The target is CoA-binding protein.

Target sequence: MRDDPLPLNPSSAMKTIAIIGASANQEKFGNKAVRAYMQQGWTVYPVNPKEAEIEGLKTFKSARELPAGVDEASIYLPPNLVPGVLQELASKGIRKVWLNPGTESDAAIERAEELGIEAVVACSIVGVGVNPHEM

Starting minibinder sequence: QYRNVVIFPPRFYYLQPEIYQRAKNAKSDEELYRIIREILKEAGATDEEVREAFEVFRHIFRQ

Computed backbone of the complex, before any changes:
Amino acid sequence: MRDDPLPLNPSSAMKTIAIIGASANQEKFGNKAVRAYMQQGWTVYPVNPKEAEIEGLKTFKSARELPAGVDEASIYLPPNLVPGVLQELASKGIRKVWLNPGTESDAAIERAEELGIEAVVACSIVGVGVNPHEM
Amino acid sequence: QYRNVVIFPPRFYYLQPEIYQRAKNAKSDEELYRIIREILKEAGATDEEVREAFEVFRHIFRQ
């Protein structure tokens, strides 16, 4: 057994999510997702190539810079950028990815399948139990 | 068809919050399916769309 004392119970483990295409603009879903997941007690890693900080959290410039062991990712990018980011996420060992409405494409879905990524084409904010209209 | 990908039916994205709230305490896949079918058939969904939504929510609640 790994002797890391945390977490002792998997159900109490801190869950981690990368928000790819996070935004500093609170009207955008890439910001609402950061706030929703923080509200639900997740550790959130915002990824944005231009912002140094989002909602008080230091950002990562790309998915390649994410730490090991991130549990999930949620994508808020134009569809043409998604296949490349899926490759980066797979290289970081992330196997569960949300493709929020408007990010999906045949190419992205095919790429997720090729990489062995579990992809959910749905709203990740709903997925953590938050009504996005309340953010 | 994809083994690793579940896709919520696009026509009914607006129903995802209601489905979550009504189904979060479902005790079985049968109960989950019944709740989703009730909501979606009321909204005019096809049987295929009900199945798609069920697979997404089964995935969501597995976490």

All structures and binding effects described here are computed predictions, and none has been measured in a laboratory.

Round 1. Following H to V at position 59, the complex with the target is predicted to be more stable. In the binder's third helix, H59 lies against E118 and V120 on a target strand, whereas V59 only grazes these and K96. Elsewhere, binder Q16 gains contact with target A122, and the backbones of binder R3 and N4 lose their hydrogen bonds to target E113. The smaller side chain may let the binder settle differently against the strand. V59 enters the parent sequence, the best design so far and the basis for the next mutation.

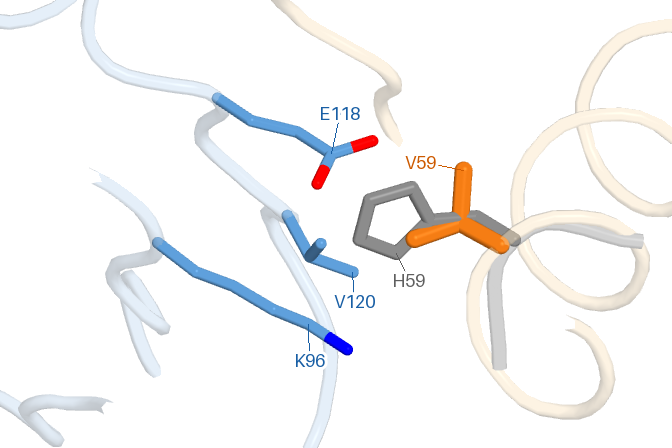
H to V at position 59, with the old side chain in gray, the new one in orange and target K96, E118 and V120 in blue. Only one of the repeated predictions is pictured each time, with dashes for its possible hydrogen bonds; the description keeps to bonds found in a majority of the models.

Round 2. Our model suggests that F to M at position 8 greatly hinders recognition of the target. F8, in the loop just after the binder's strand, makes a backbone hydrogen bond with target V121. With M8, the binder cannot be placed reliably. Methionine has the same backbone, so the ring may be what holds this segment in position for pairing. F8 stays.

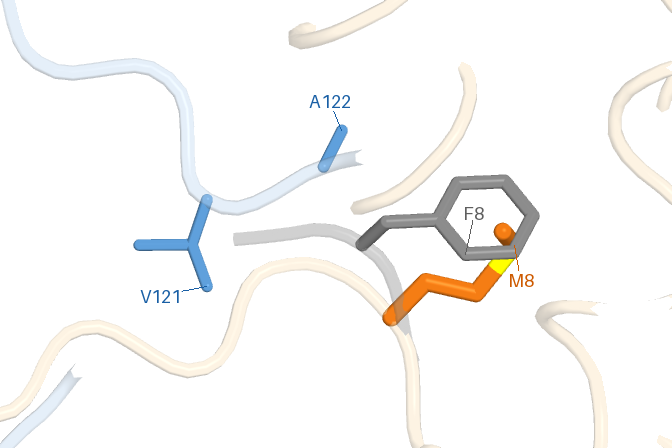
F to M at position 8, overlaid on the parent's pose, with target V121 and A122.

Round 3. For this binder, V to I at position 59 hinders predicted binding. Both side chains only brush target K96, E118 and V120, so the contacts do not explain the difference. The extra carbon brings no closer packing, and the parent sequence keeps V59.

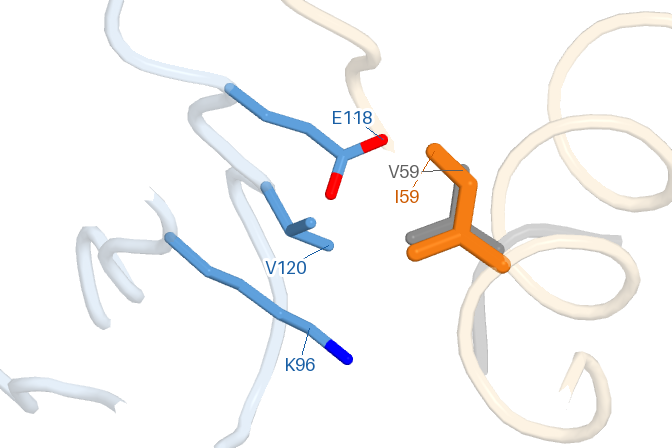
V to I at position 59, with target K96, E118 and V120.

Round 4. We try Y to V at position 20; binding to the target drops sharply, per model. Y20, in the binder's first helix, rests on target V126 and G129. V20 still reaches both, while binder Y2 loses contact with target E113. Glycine has no side chain and leaves its backbone exposed, a surface that a broad ring probably covers better than a short, branched group. Y20 stays.

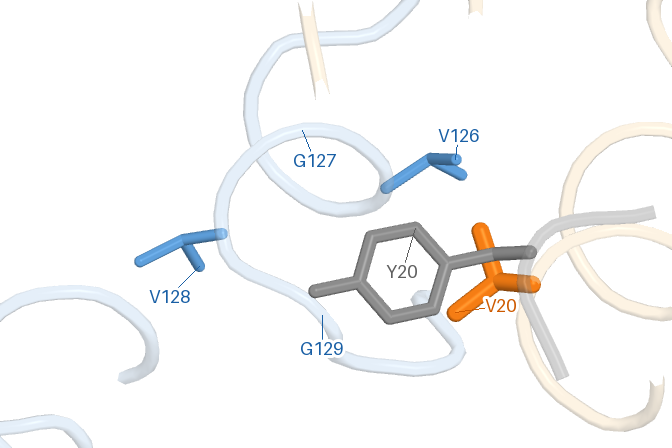
Y to V at position 20, with target V126, G127, V128 and G129.

Round 5. What happens to predicted binding with Y to D at position 13 is that it goes up. This first-helix position touches target P101 before and after. The gains are elsewhere: binder P17 meets target P132, and binder F57 meets target V126. Replacing a bulky ring with a short side chain may let the first and third helices seat more closely. D13 joins V59 in the parent sequence.

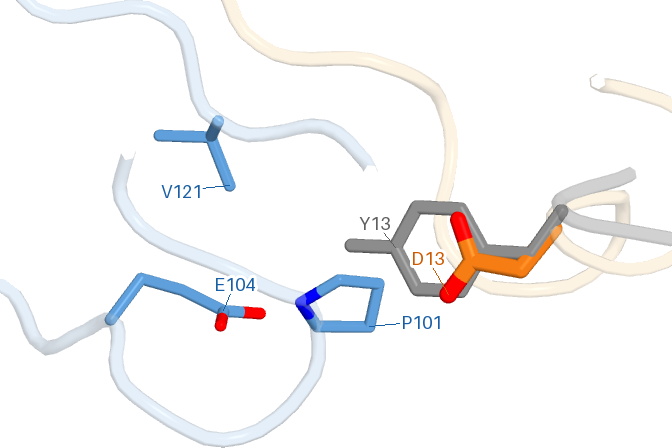
Y to D at position 13, with target P101, E104 and V121.

Round 6. With Y to W at position 20, the binder's modelled grip on the target neither tightens nor loosens. W20 keeps the contacts with target V126 and G129 and adds a hydrogen bond to the V126 backbone. The new bond brings no clear benefit, which suggests that the aromatic face common to both residues is what matters. The parent sequence keeps Y20.

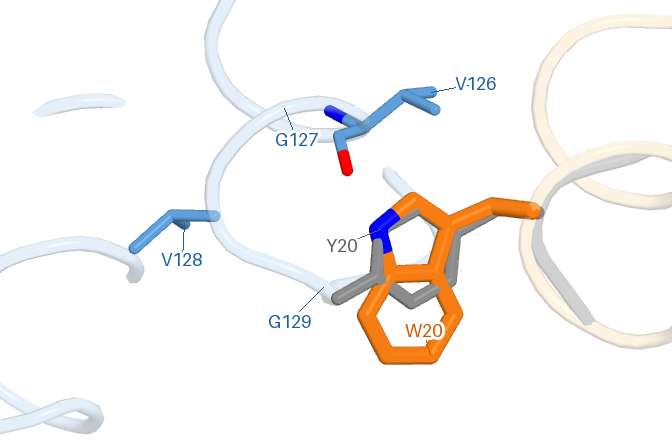
Y to W at position 20, with target V126, G127, V128 and G129.

Round 7. Following F to S at position 57, the computed complex is far less stable. F57 reaches from the binder's third helix to target V126, and the S57 variant has no dependable bound arrangement. A small, polar serine cannot replace the ring's hydrophobic surface, and the loss may also disturb packing among the binder's own helices. F57 stays.

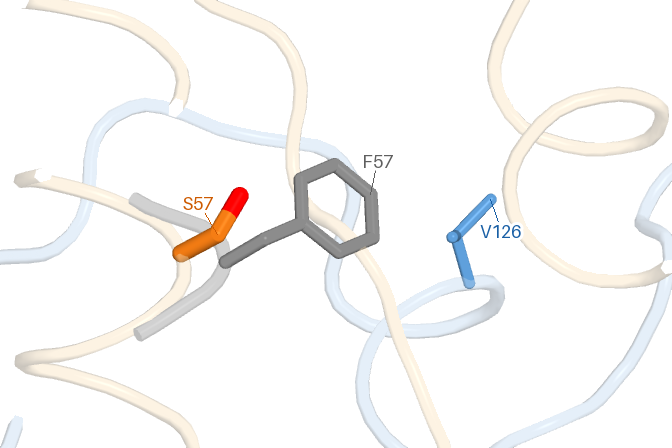
F to S at position 57, overlaid on the parent's pose, with target V126.

Round 8. Our model suggests that V to I at position 5 has little effect on recognition of the target. V5, on the binder's strand, sits against target I109 and A119. I5 keeps these contacts and extends to A112 and E113 in the target helix. There appears to be room for a larger group, but no clear reward for filling it. The mutation is not carried forward.

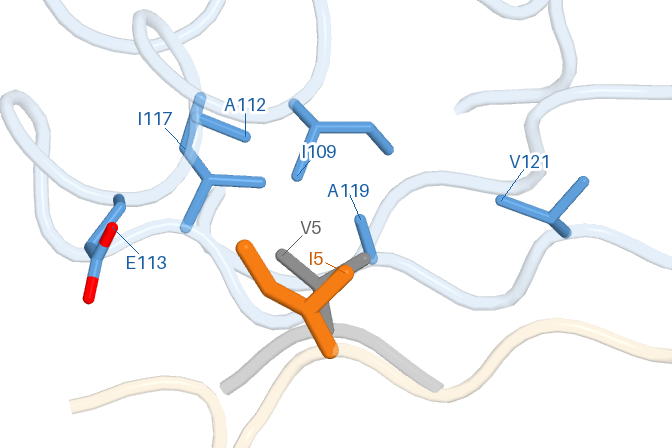
V to I at position 5, with target I109, A112, E113, I117, A119 and V121.

Round 9. For this binder, D to E at position 13 is predicted to hinder binding severely. E13 still touches target P101, but binder F57 loses its contact with target V126. The charge is unchanged, so length or shape is the likelier cause. Tyrosine and glutamate both reach farther than aspartate, and the F57 contact is absent with either. D13 stays.

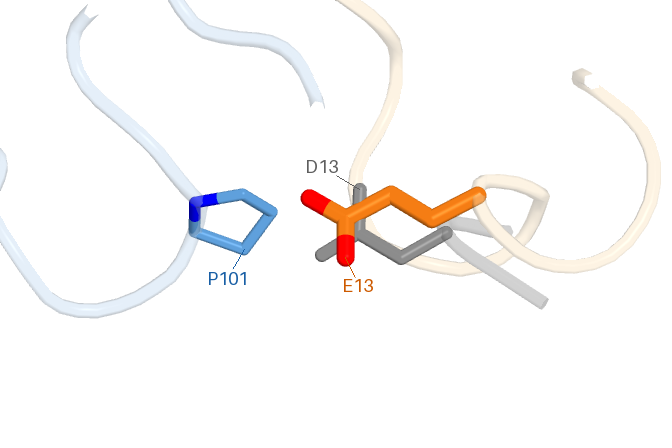
D to E at position 13, with target P101.

Round 10. We try N to L at position 4; binding to the target falls steeply, per model. N4, in the loop leading into the binder's strand, hydrogen-bonds to the backbone of target I117 and pairs its own backbone with target A119. The L4 variant cannot be positioned with confidence. Leucine is similar in size but lacks the polar amide, which may help align the start of the strand. N4 stays.

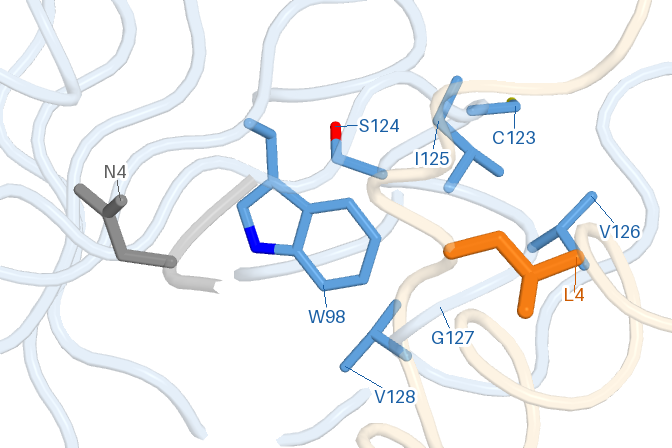
N to L at position 4, overlaid on the parent's pose, with target W98 and C123 through V128.

Round 11. What happens to computed binding with V to M at position 56 is that it goes down a long way. V56, in the binder's third helix, makes only glancing contact with target V120 and A122, and with M56 the binding geometry becomes uncertain. A light contact need not mean spare room: the longer methionine may crowd the target strand or the binder's own core. The parent sequence keeps V56.

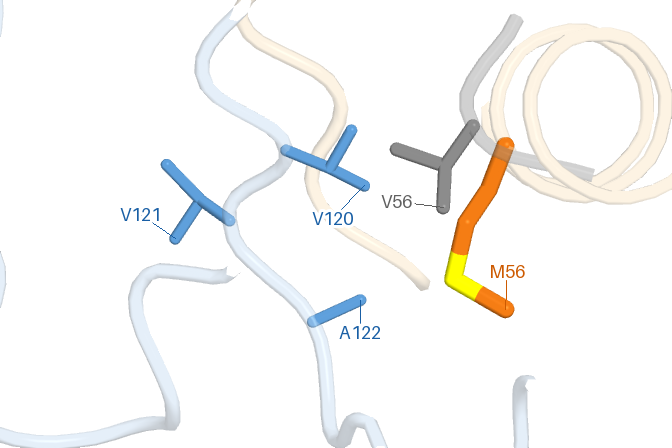
V to M at position 56, with target V120, V121 and A122.

Round 12. With Y to I at position 20, the predicted grip on the target loosens greatly. Y20 covers target V126 and G129, whereas the I20 variant finds no convincing placement. Valine and isoleucine both fare badly here, while tyrosine and tryptophan perform alike. The site seems to need a flat ring, beyond simple hydrophobicity, and branching next to the backbone may also suit the binder's helix poorly. Y20 stays.

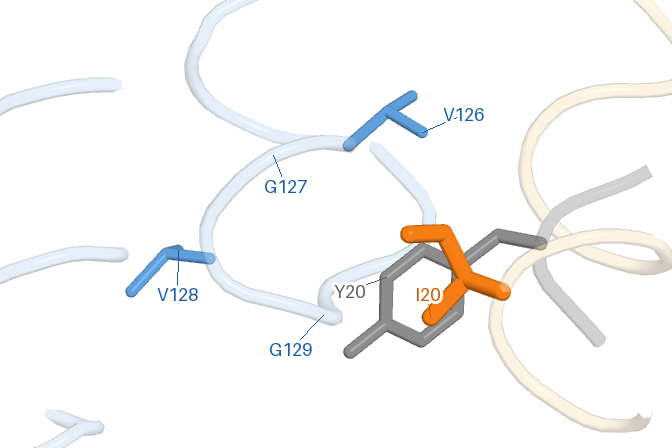
Y to I at position 20, with target V126, G127, V128 and G129.

Round 13. Following P to W at position 17, the modelled complex is more stable. P17, in the binder's first helix, touches target V126 and P132. W17 keeps both and spreads across the target loop between them, at G129, V130 and N131. Binder R3 also gains a salt bridge with target E113. The large indole probably helps by covering surface that proline cannot reach, though removing proline may benefit the helix too. W17 joins D13 and V59 in the parent sequence.

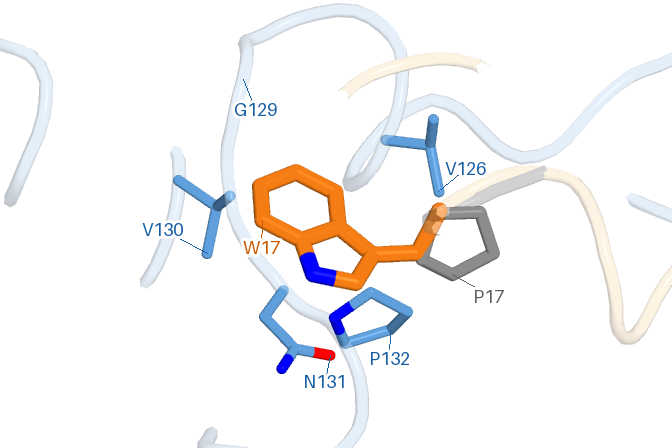
P to W at position 17, with target V126, G129, V130, N131 and P132.

Round 14. Our model suggests that V to A at position 5 leaves recognition of the target about the same. A5 keeps valine's contact with target I109 and gives up the one with A119. Alanine, valine and isoleucine are all tolerated, so this part of the binder's strand seems to depend little on side-chain size. The parent sequence keeps V5.

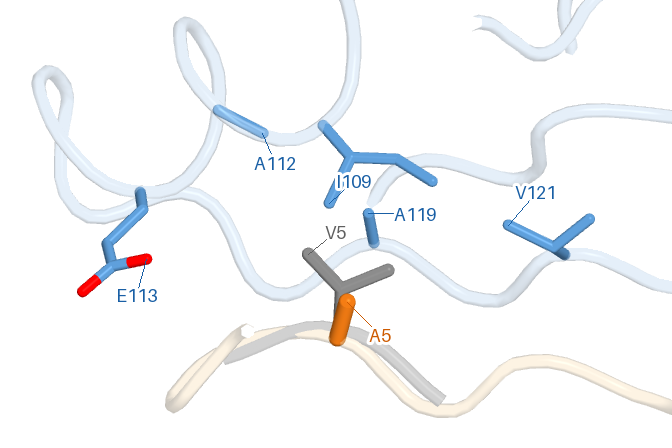
V to A at position 5, with target I109, A112, E113, A119 and V121.

Round 15. For this binder, I to M at position 7 is predicted to be roughly binding-neutral. I7, on the binder's strand, lies against target I109 and V121, while M7 retains only V121. Binder Y2 picks up contact with target E113 as binder R3 loses its salt bridge to that residue. These shifts may offset each other, or a hydrophobic contact with target V121 may be enough. I7 stays.

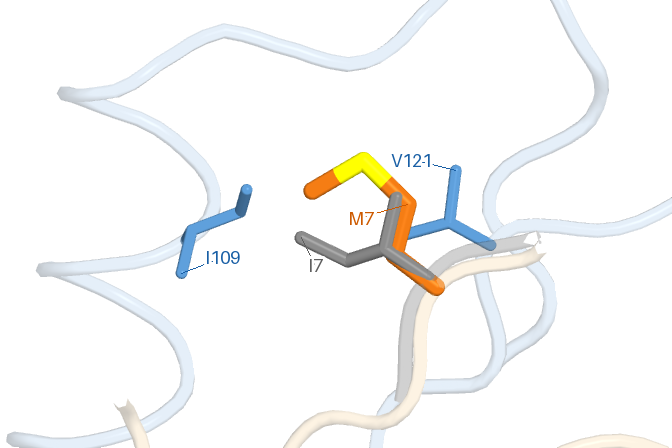
I to M at position 7, with target I109 and V121.

Round 16. We try Q to W at position 16; binding to the target drops heavily, per model. Q16, in the binder's first helix, fits against target A122 and V126 and hydrogen-bonds to the backbone of C123. W16 touches target P101, C123 and V126 but lacks that bond. Its neighbors also suffer: binder D13 loses target P101, and binder W17 loses target V126 and P132. The bulky ring probably wedges the helix away as well as removing a polar anchor. Q16 stays.

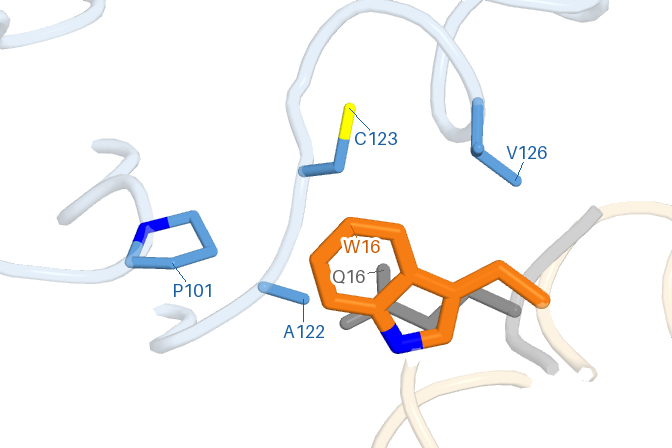
Q to W at position 16, with target P101, A122, C123 and V126.

Round 17. With V to Y at position 6, the computed grip on the target is about as tight as before. The side-chain contact of this strand residue moves from target V120 to E118, and binder R3 loses its salt bridge with target E113. The backbone hydrogen bonds to target A119 and V121 persist, and they are probably this position's main contribution. The parent sequence keeps V6.

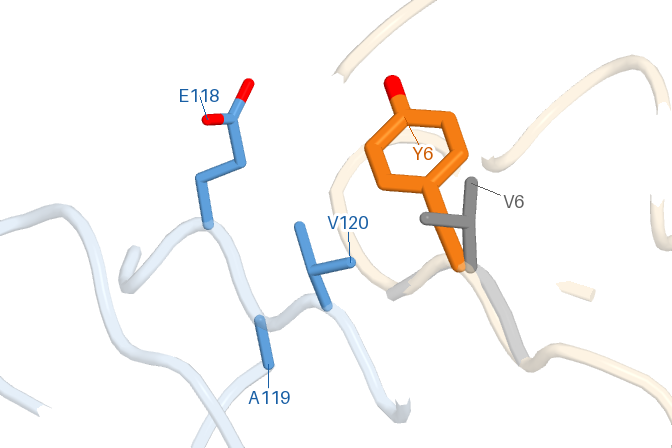
V to Y at position 6, with target E118, A119 and V120.

Round 18. With R to H at position 3, the predicted grip neither tightens nor loosens. R3, in the binder's opening loop, lies against target E113 and forms a salt bridge with it, while H3 offers a hydrogen bond instead. The charge pairing appears dispensable, in keeping with its loss at no clear cost in rounds 15 and 17. R3 stays.

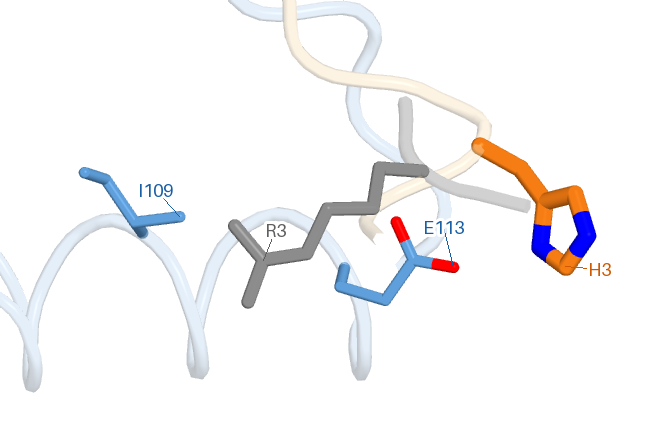
R to H at position 3, with target I109 and E113.

The best design overall is the parent sequence from round 13, which carries Y to D at position 13, P to W at position 17 and H to V at position 59. It is predicted to bind far better than the starting design, and its interface is modelled with confidence.

Final sequence: QYRNVVIFPPRFDYLQWEIYQRAKNAKSDEELYRIIREILKEAGATDEEVREAFEVFRVIFRQ

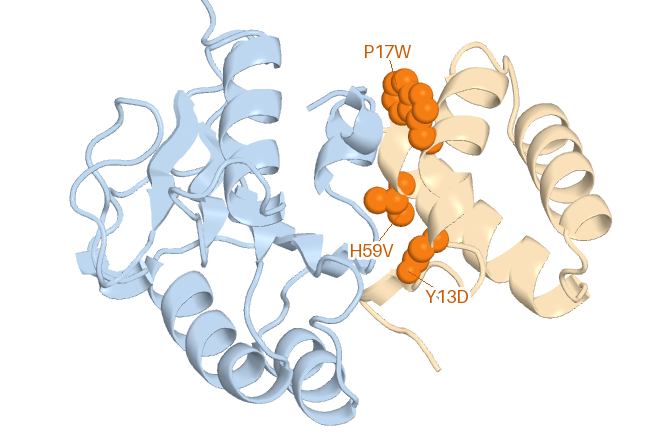
The whole final complex, with the target in pale blue, the binder in pale orange and the side chains that differ from the start as orange spheres.

The predictions favor a binder that pairs its backbone with target A119 and V121 through positions 4, 6 and 8. Within the binder's strand, positions 5, 6 and 7 accept the hydrophobic or aromatic replacements tried, and nearby position 3 does not need its salt bridge. The residues flanking the strand appear stricter, with a polar N preferred to L at position 4 and an aromatic F preferred to M at position 8.

They also favor aromatic cover over target V126 and the loop beyond it, supplied by binder W17, F57 and either Y or W at position 20. Closer to target P101 and the target strand, slimmer side chains do better: a short D at binder position 13, a Q at 16 that can hydrogen-bond to the target backbone, and compact valines at 56 and 59. Binder I60 against target W98 and G127, and binder Q63 against target K96, complete the modelled interface but are untested. The changes to avoid, by these predictions, are replacing the rings at binder positions 8, 20 and 57 with non-aromatic groups, removing the amide at 4, and adding length or bulk at 13, 16, 56 or 59.